# A helical minibinder against an HTH hxlR-type domain-containing protein

The starting design is a 69-residue minibinder that lays two helices against an HTH hxlR-type domain-containing protein from Alphaproteobacteria. All structures and effects on binding described here are computed estimates, plausible but unmeasured.

Target sequence: MVSNAIELDRTRVLLDILSDRWTVPALGALCDSGGAARFNALRRALPAVSQKSLAACLRRLEMNGLVERHVFTKGRLAVEYRVTQLGHSIEAPVLALVAWSEQFGDQVDAARSRYREDALTA

Starting binder sequence: PDAAERAFRSAKRLFSQINRSYARFLRFAERQGEEPDPLITAQYEGVRRQLRSDLRRAEREYLAALAAQ

Binder helix 1 supplies most of the interface. Its Leu14, Gln17 and Ile18 cover a nonpolar strip formed by target Ala92, Leu95, Val98 and Ala99. Binder Ser10 and Arg13 engage target Glu102, Ser21 hydrogen-bonds to target Glu91, and Arg20 and Arg24 pair with target Asp32. Further along, binder Phe25 and Phe28 rest against target His88 and Gln85. Helix 2 runs alongside, with Ile40, Tyr44, Val47 and Asp54 meeting the target between Ser89 and Gln103. This design serves as the current lead until another outranks it.

## Along the target helix

L14E/S21N ranks far lower than the starting design. Binder Leu14 had covered target Val98 and Ala99, and Ser21 had bonded to target Glu91, but the variant cannot be placed reliably. Burying a carboxylate against nonpolar side chains is a likely cost, although the two replacements are not separated.

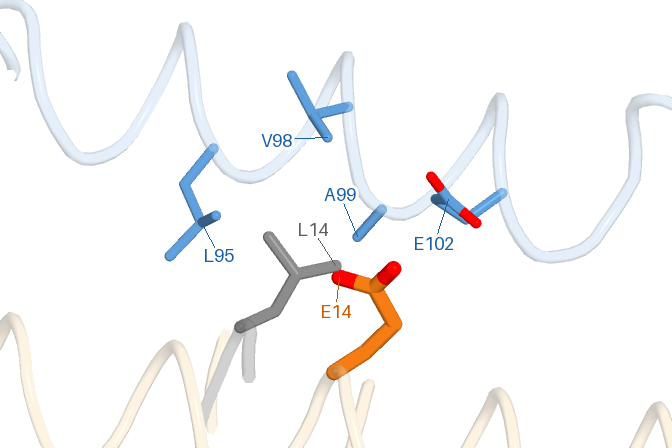
Binder L14E beside target Leu95, Val98, Ala99 and Glu102, with the old side chain gray, the new one orange and target residues blue. Dashes in these pictures mark polar contacts in a single prediction; some don't hold up in repeat predictions, and the text doesn't count them.

S10K/Q43M is a much poorer predicted binder, with no dependable placement. Lysine removes the short hydroxyl that bonded to target Glu102, while methionine replaces a glutamine that only grazed target Ser89, Ala92 and Pro93. A positive charge near Glu102 might seem favorable, and the contacts do not reveal which replacement is responsible.

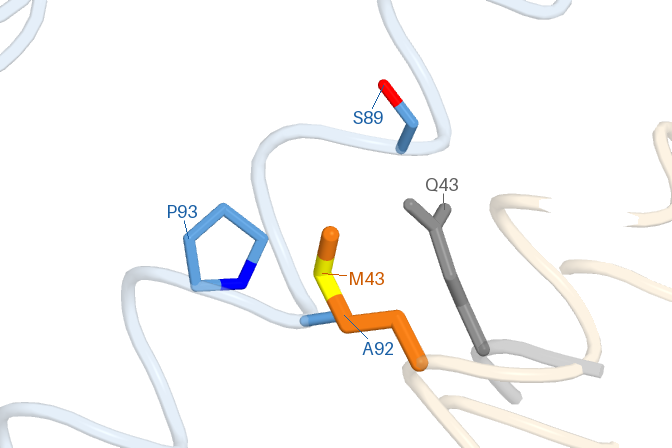
Binder Q43M near target Ser89, Ala92 and Pro93.

With F25Q/I40Q, the modelled interface deteriorates sharply and the binding mode becomes uncertain. Binder Phe25 and Ile40 had lain against target His88 and Ser89, respectively. Two flexible, polar glutamines probably cannot reproduce that hydrophobic cover.

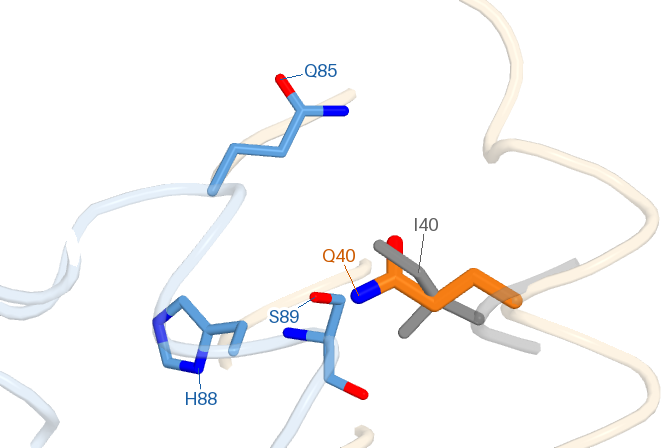
Binder I40Q with target Gln85, His88 and Ser89.

L14V/F25S comes out far behind in the prediction and has no well-defined position on the target. Valine has less reach than the leucine that met target Val98 and Ala99, and serine lacks the ring that met target His88. Lost packing at either site could account for the result.

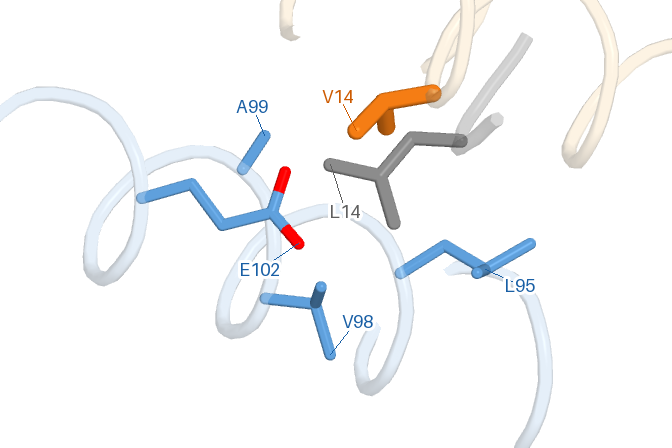
Binder L14V facing target Leu95, Val98, Ala99 and Glu102.

## Around the target's glycine loop

R24W/F28N ranks higher and becomes the current lead. Binder Arg24 had formed a salt bridge with target Asp32 and a hydrogen bond to the Cys31 backbone, whereas Trp24 keeps only the contact with target Gly34. Asn28 gives up the phenylalanine's contact with target Gln85. Elsewhere, binder Arg20 settles against target Asp32, and Tyr44 gains a hydrogen bond to target His88. These adjustments may outweigh the losses, but neither replacement can be credited alone.

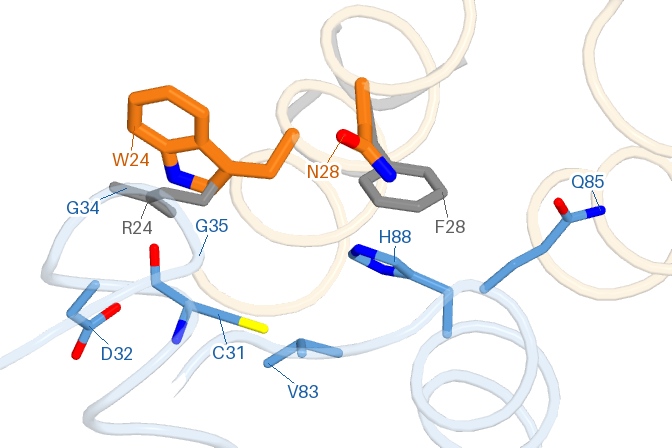
Binder R24W/F28N with target Cys31, Asp32, Gly34, Gly35, Val83, Gln85 and His88.

W24M is expected to reduce affinity relative to this lead. Both side chains lie against target Gly34, so the contacts leave the difference unexplained. A flat indole may cover the exposed glycine backbone better than a flexible methionine does.

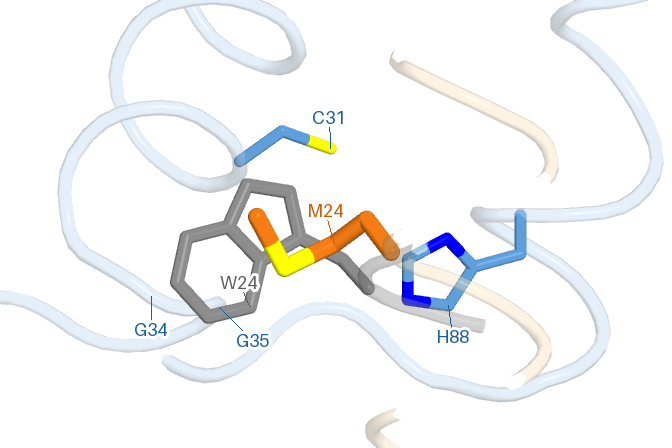
Binder W24M beside target Cys31, Gly34, Gly35 and His88.

R20L/Q43M falls far behind in the prediction, and its placement is unreliable. Leucine cannot keep the salt bridge from binder Arg20 to target Asp32, which may matter especially now that Arg24 is gone. However, Q43M also appeared in an earlier unfavorable pair and could share responsibility.

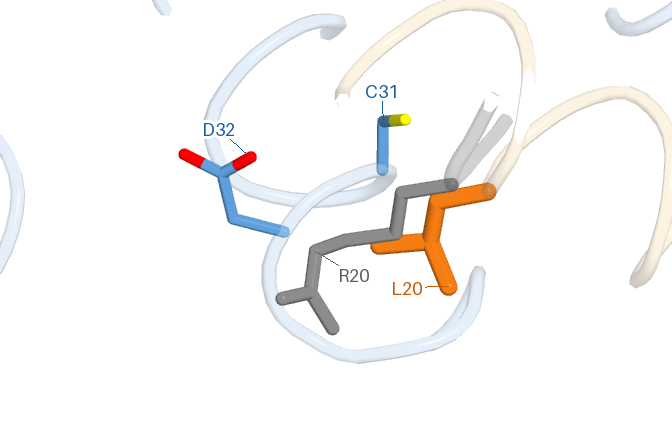
Binder R20L near target Cys31 and Asp32.

Q17V/E34N is a poorer predicted binder. Val17 retains the glutamine's contact with target Leu95, and binder loop position 34 makes no lasting target contact in either form. The contacts offer no clear cause, though β-branched valine is generally less suited to a helix.

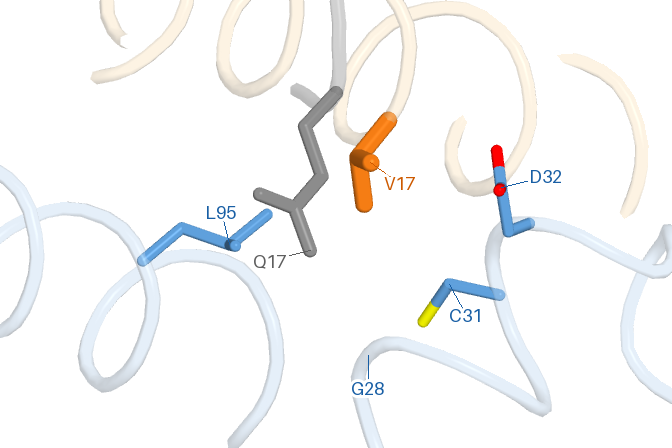
Binder Q17V with target Gly28, Cys31, Asp32 and Leu95.

With W24N, the modelled interface improves, and the replacement is carried forward alongside F28N. Binder Asn24 touches both Gly34 and Gly35 of the target and restores a hydrogen bond to its Cys31 backbone. Binder Tyr44 also regains its bond to target Glu91. A compact amide appears well matched to a site that offers mostly main-chain atoms.

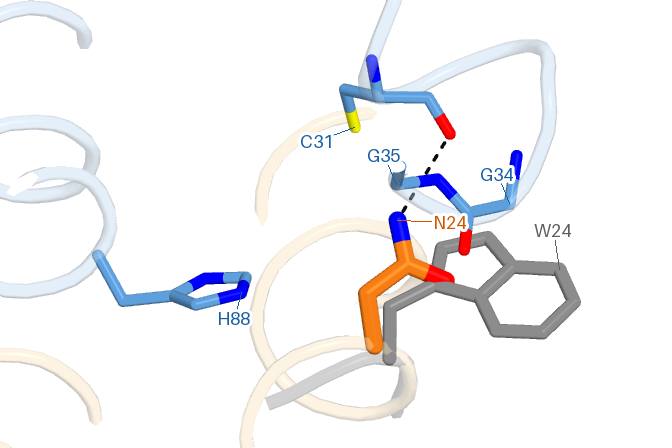
Binder W24N against target Cys31, Gly34, Gly35 and His88.

## Over target Ala92, Leu95 and Ala96

L51Y ranks far lower than the current lead. Binder Leu51 had only brushed target Ala99, and tyrosine makes similarly glancing contact with Ala92, Leu95 and Ala96. Binder Leu14 loses target Val98 and Tyr44 loses target Glu91 and Ala92, while binder Phe25, Glu34 and Glu35 pick up target Gln85. The pattern suggests that the larger ring tilts the binder toward one end of the site.

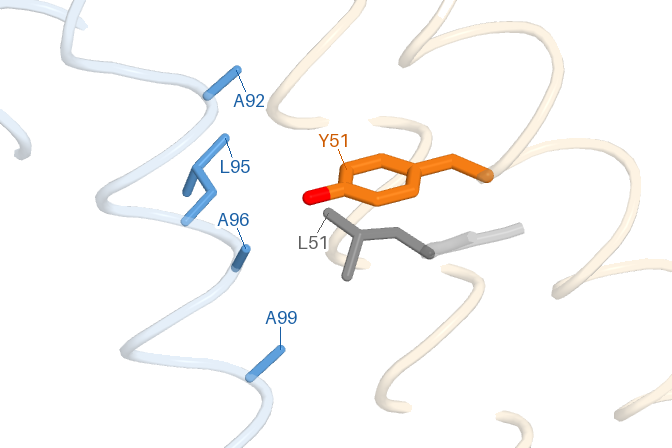
Binder L51Y over target Ala92, Leu95, Ala96 and Ala99.

V47W is expected to reduce affinity greatly. Tryptophan keeps the valine's contacts with target Ala92 and Ala96 and adds Pro93, while other binder residues gain contacts with target Leu95 and Gln85. Yet binder Leu14 again loses target Val98, and Tyr44 loses target Glu91 and Ala92. Bulk over these alanines probably prevents the helices from seating closely.

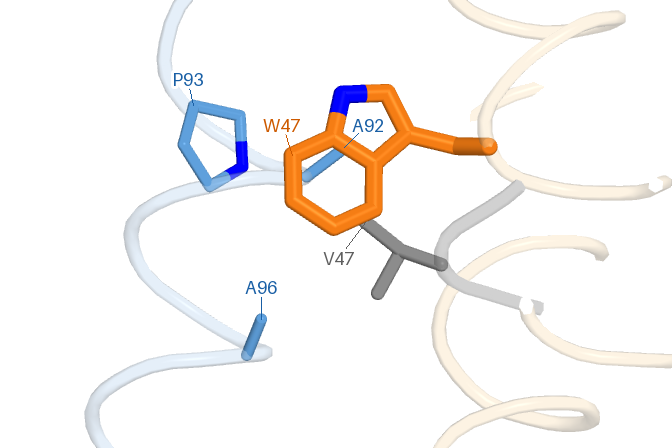
Binder V47W over target Ala92, Pro93 and Ala96.

Q17H ranks about level with the current lead and is not retained. Histidine stays against target Leu95 and also reaches Cys31, but binder Ile18 loses target Ala92 and Tyr44 loses its bond to target Glu91. The gain and losses may roughly cancel.

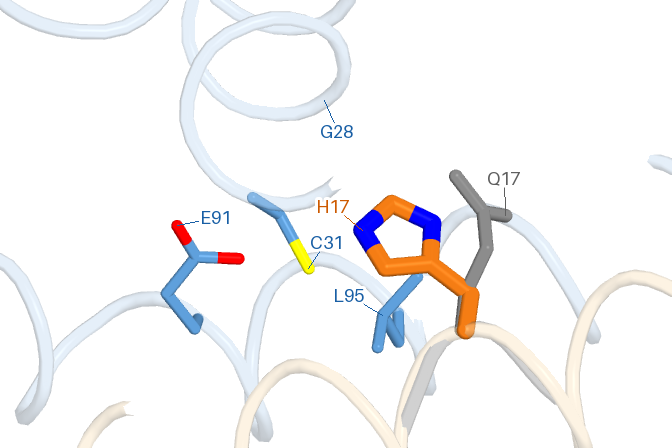
Binder Q17H among target Gly28, Cys31, Glu91 and Leu95.

## Target Gln85, His88 and the adjoining surfaces

With N28H/I40H, the modelled interface deteriorates severely, leaving no trustworthy arrangement of the chains. Binder Asn28 had only skimmed the target, whereas Ile40 had nestled against target Gln85, His88 and Ser89. Losing that aliphatic side chain is a plausible cause, as is crowding by two new rings.

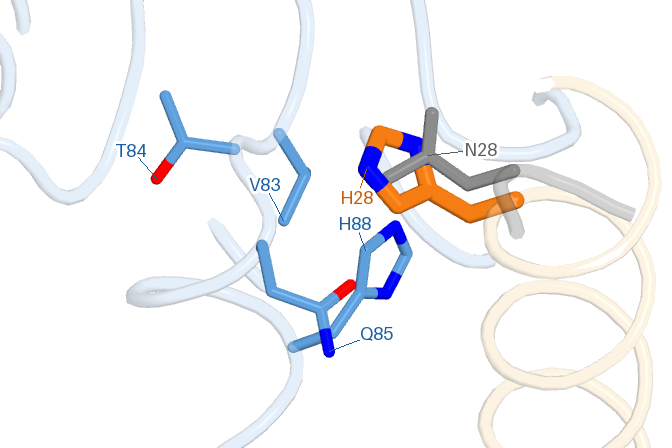
Binder N28H near target Val83, Thr84, Gln85 and His88.

N28T/Y44H comes out ahead in the prediction, and both replacements enter the current lead. Binder Thr28 fits against target Gln85 and His88 and hydrogen-bonds to His88, where asparagine had made little contact. His44 stays on target Ala92 but gives up the tyrosine's hydrogen bonds to His88 and Glu91. Binder Ser21 and Phe25 gain packing against target Glu91 and Gln85, respectively, while Ile40 leaves Gln85. The threonine contacts offer an attractive explanation, but a smaller ring at position 44 may also contribute.

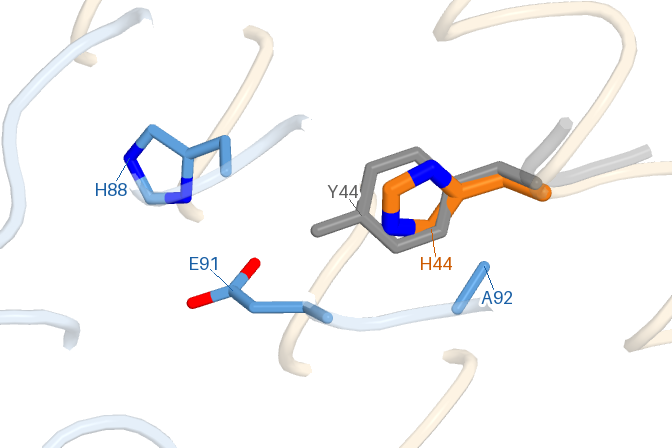
Binder Y44H beside target His88, Glu91 and Ala92.

N24G/A29L is a much poorer predicted binder. Glycine forfeits the asparagine's bond to the target Cys31 backbone and its contacts with Gly34 and Gly35, and may also loosen helix 1. Binder Leu29, Asp37 and Ile40 now engage target Gln85, while Thr28 slips off it. These additions apparently do not offset the losses.

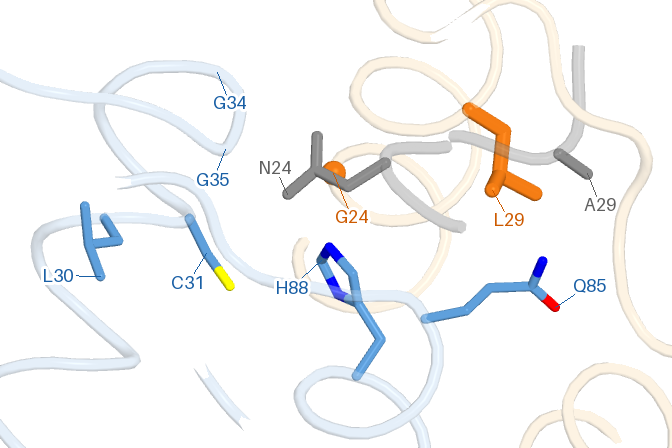
Binder N24G/A29L with target Leu30, Cys31, Gly34, Gly35, Gln85 and His88.

L51W ranks lower. Unlike the leucine, tryptophan sits firmly against target Ala92 and Leu95, and further contacts form with target Leu95 and Gln85. However, binder Ser10 loses its bond to target Glu102, Leu14 loses target Val98, and Ile18 loses target Leu95. As with tyrosine, a large ring here seems to displace established contacts.

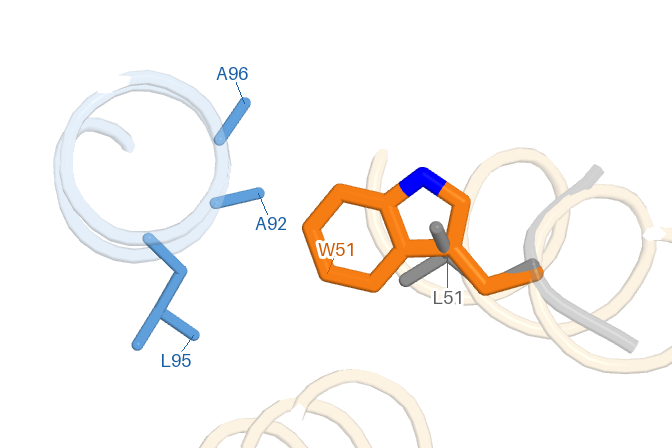
Binder L51W with target Ala92, Leu95 and Ala96, the old binder superimposed on the new pose.

N24T/A29N is expected to reduce affinity. Binder Thr24 keeps the bond to the target Cys31 backbone and lies against Cys31 and Gly34, but no longer reaches Gly35. Asn29, like alanine, scarcely meets target Gln85. Binder Phe25 and Thr28 both lose Gln85, and Thr28 loses its bond to target His88, so the cost may lie in these neighboring contacts.

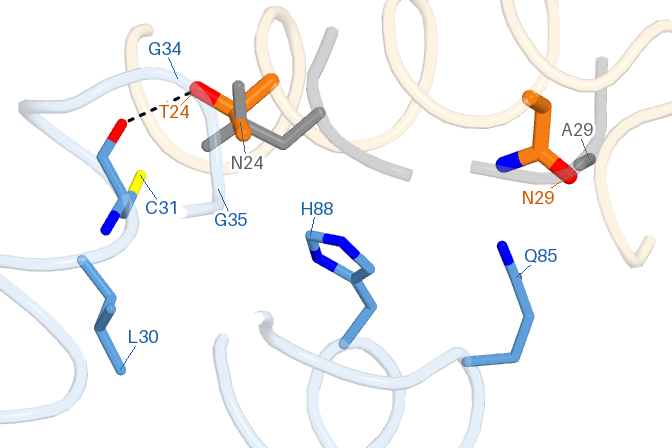
Binder N24T/A29N near target Leu30, Cys31, Gly34, Gly35, Gln85 and His88.

T28N/I40K comes out far behind in the prediction and cannot be positioned with confidence. It removes both the threonine bonded to target His88 and the isoleucine resting on target Ser89. Because earlier leads tolerated Asn28, the charged lysine is the likelier cause of so large a drop, although it is not tested alone.

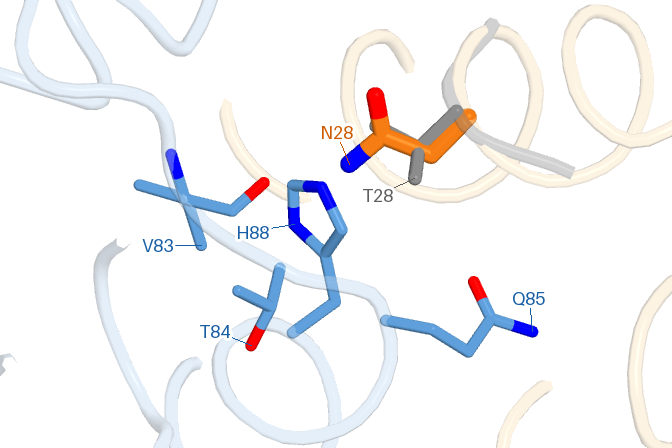
Binder T28N with target Val83, Thr84, Gln85 and His88, the variant superimposed on the earlier design's pose.

## The interface as a whole

The best design overall carries R24N/F28T/Y44H relative to the start. It ranks far higher than the starting design, and its interface is predicted with confidence.

Final binder sequence: PDAAERAFRSAKRLFSQINRSYANFLRTAERQGEEPDPLITAQHEGVRRQLRSDLRRAEREYLAALAAQ

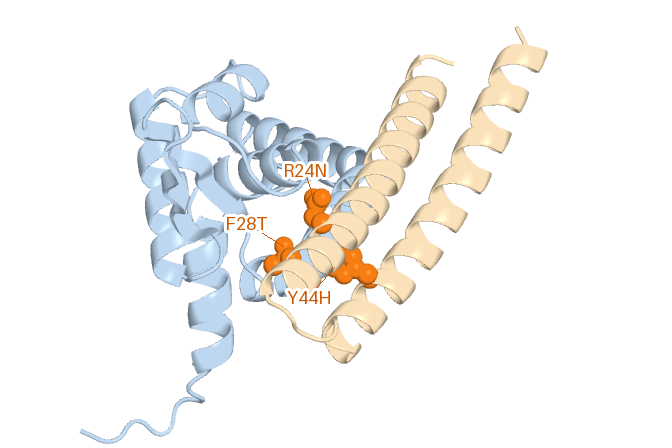
The final complex, with the target pale blue, the binder pale orange and side chains that differ from the start as orange spheres.

The predictions favor a nonpolar center of moderate size: binder Leu14, Ile18 and Val47 over the target strip from Ala92 to Ala99, with Phe25 and Ile40 against target Gln85, His88 and Ser89. Glutamine or histidine serves at binder position 17, beside target Leu95. Around this center, the target's polar groups find complementary partners, with binder Ser10 and Arg13 at Glu102, Arg20 at Asp32, Ser21 at Glu91 and Asp54 at Gln103. Support for many of these positions comes only from paired replacements or from the modelled contacts.

Compact polar residues are favored toward the end of helix 1, with asparagine at binder position 24 for the target's glycine loop and threonine at 28 for target His88, the latter accompanied by histidine at 44. Binder Arg31 remains near target Arg82, a possible repulsion that is untested.

The predictions disfavor large aromatics at binder positions 47 and 51, which add contacts while disturbing existing ones. They also disfavor designs that shrink Leu14, make positions 14, 25 or 40 polar, replace Ser10 or Arg20, or put glycine at 24. Close seating along the whole target helix appears to matter more than extra contact at any one site.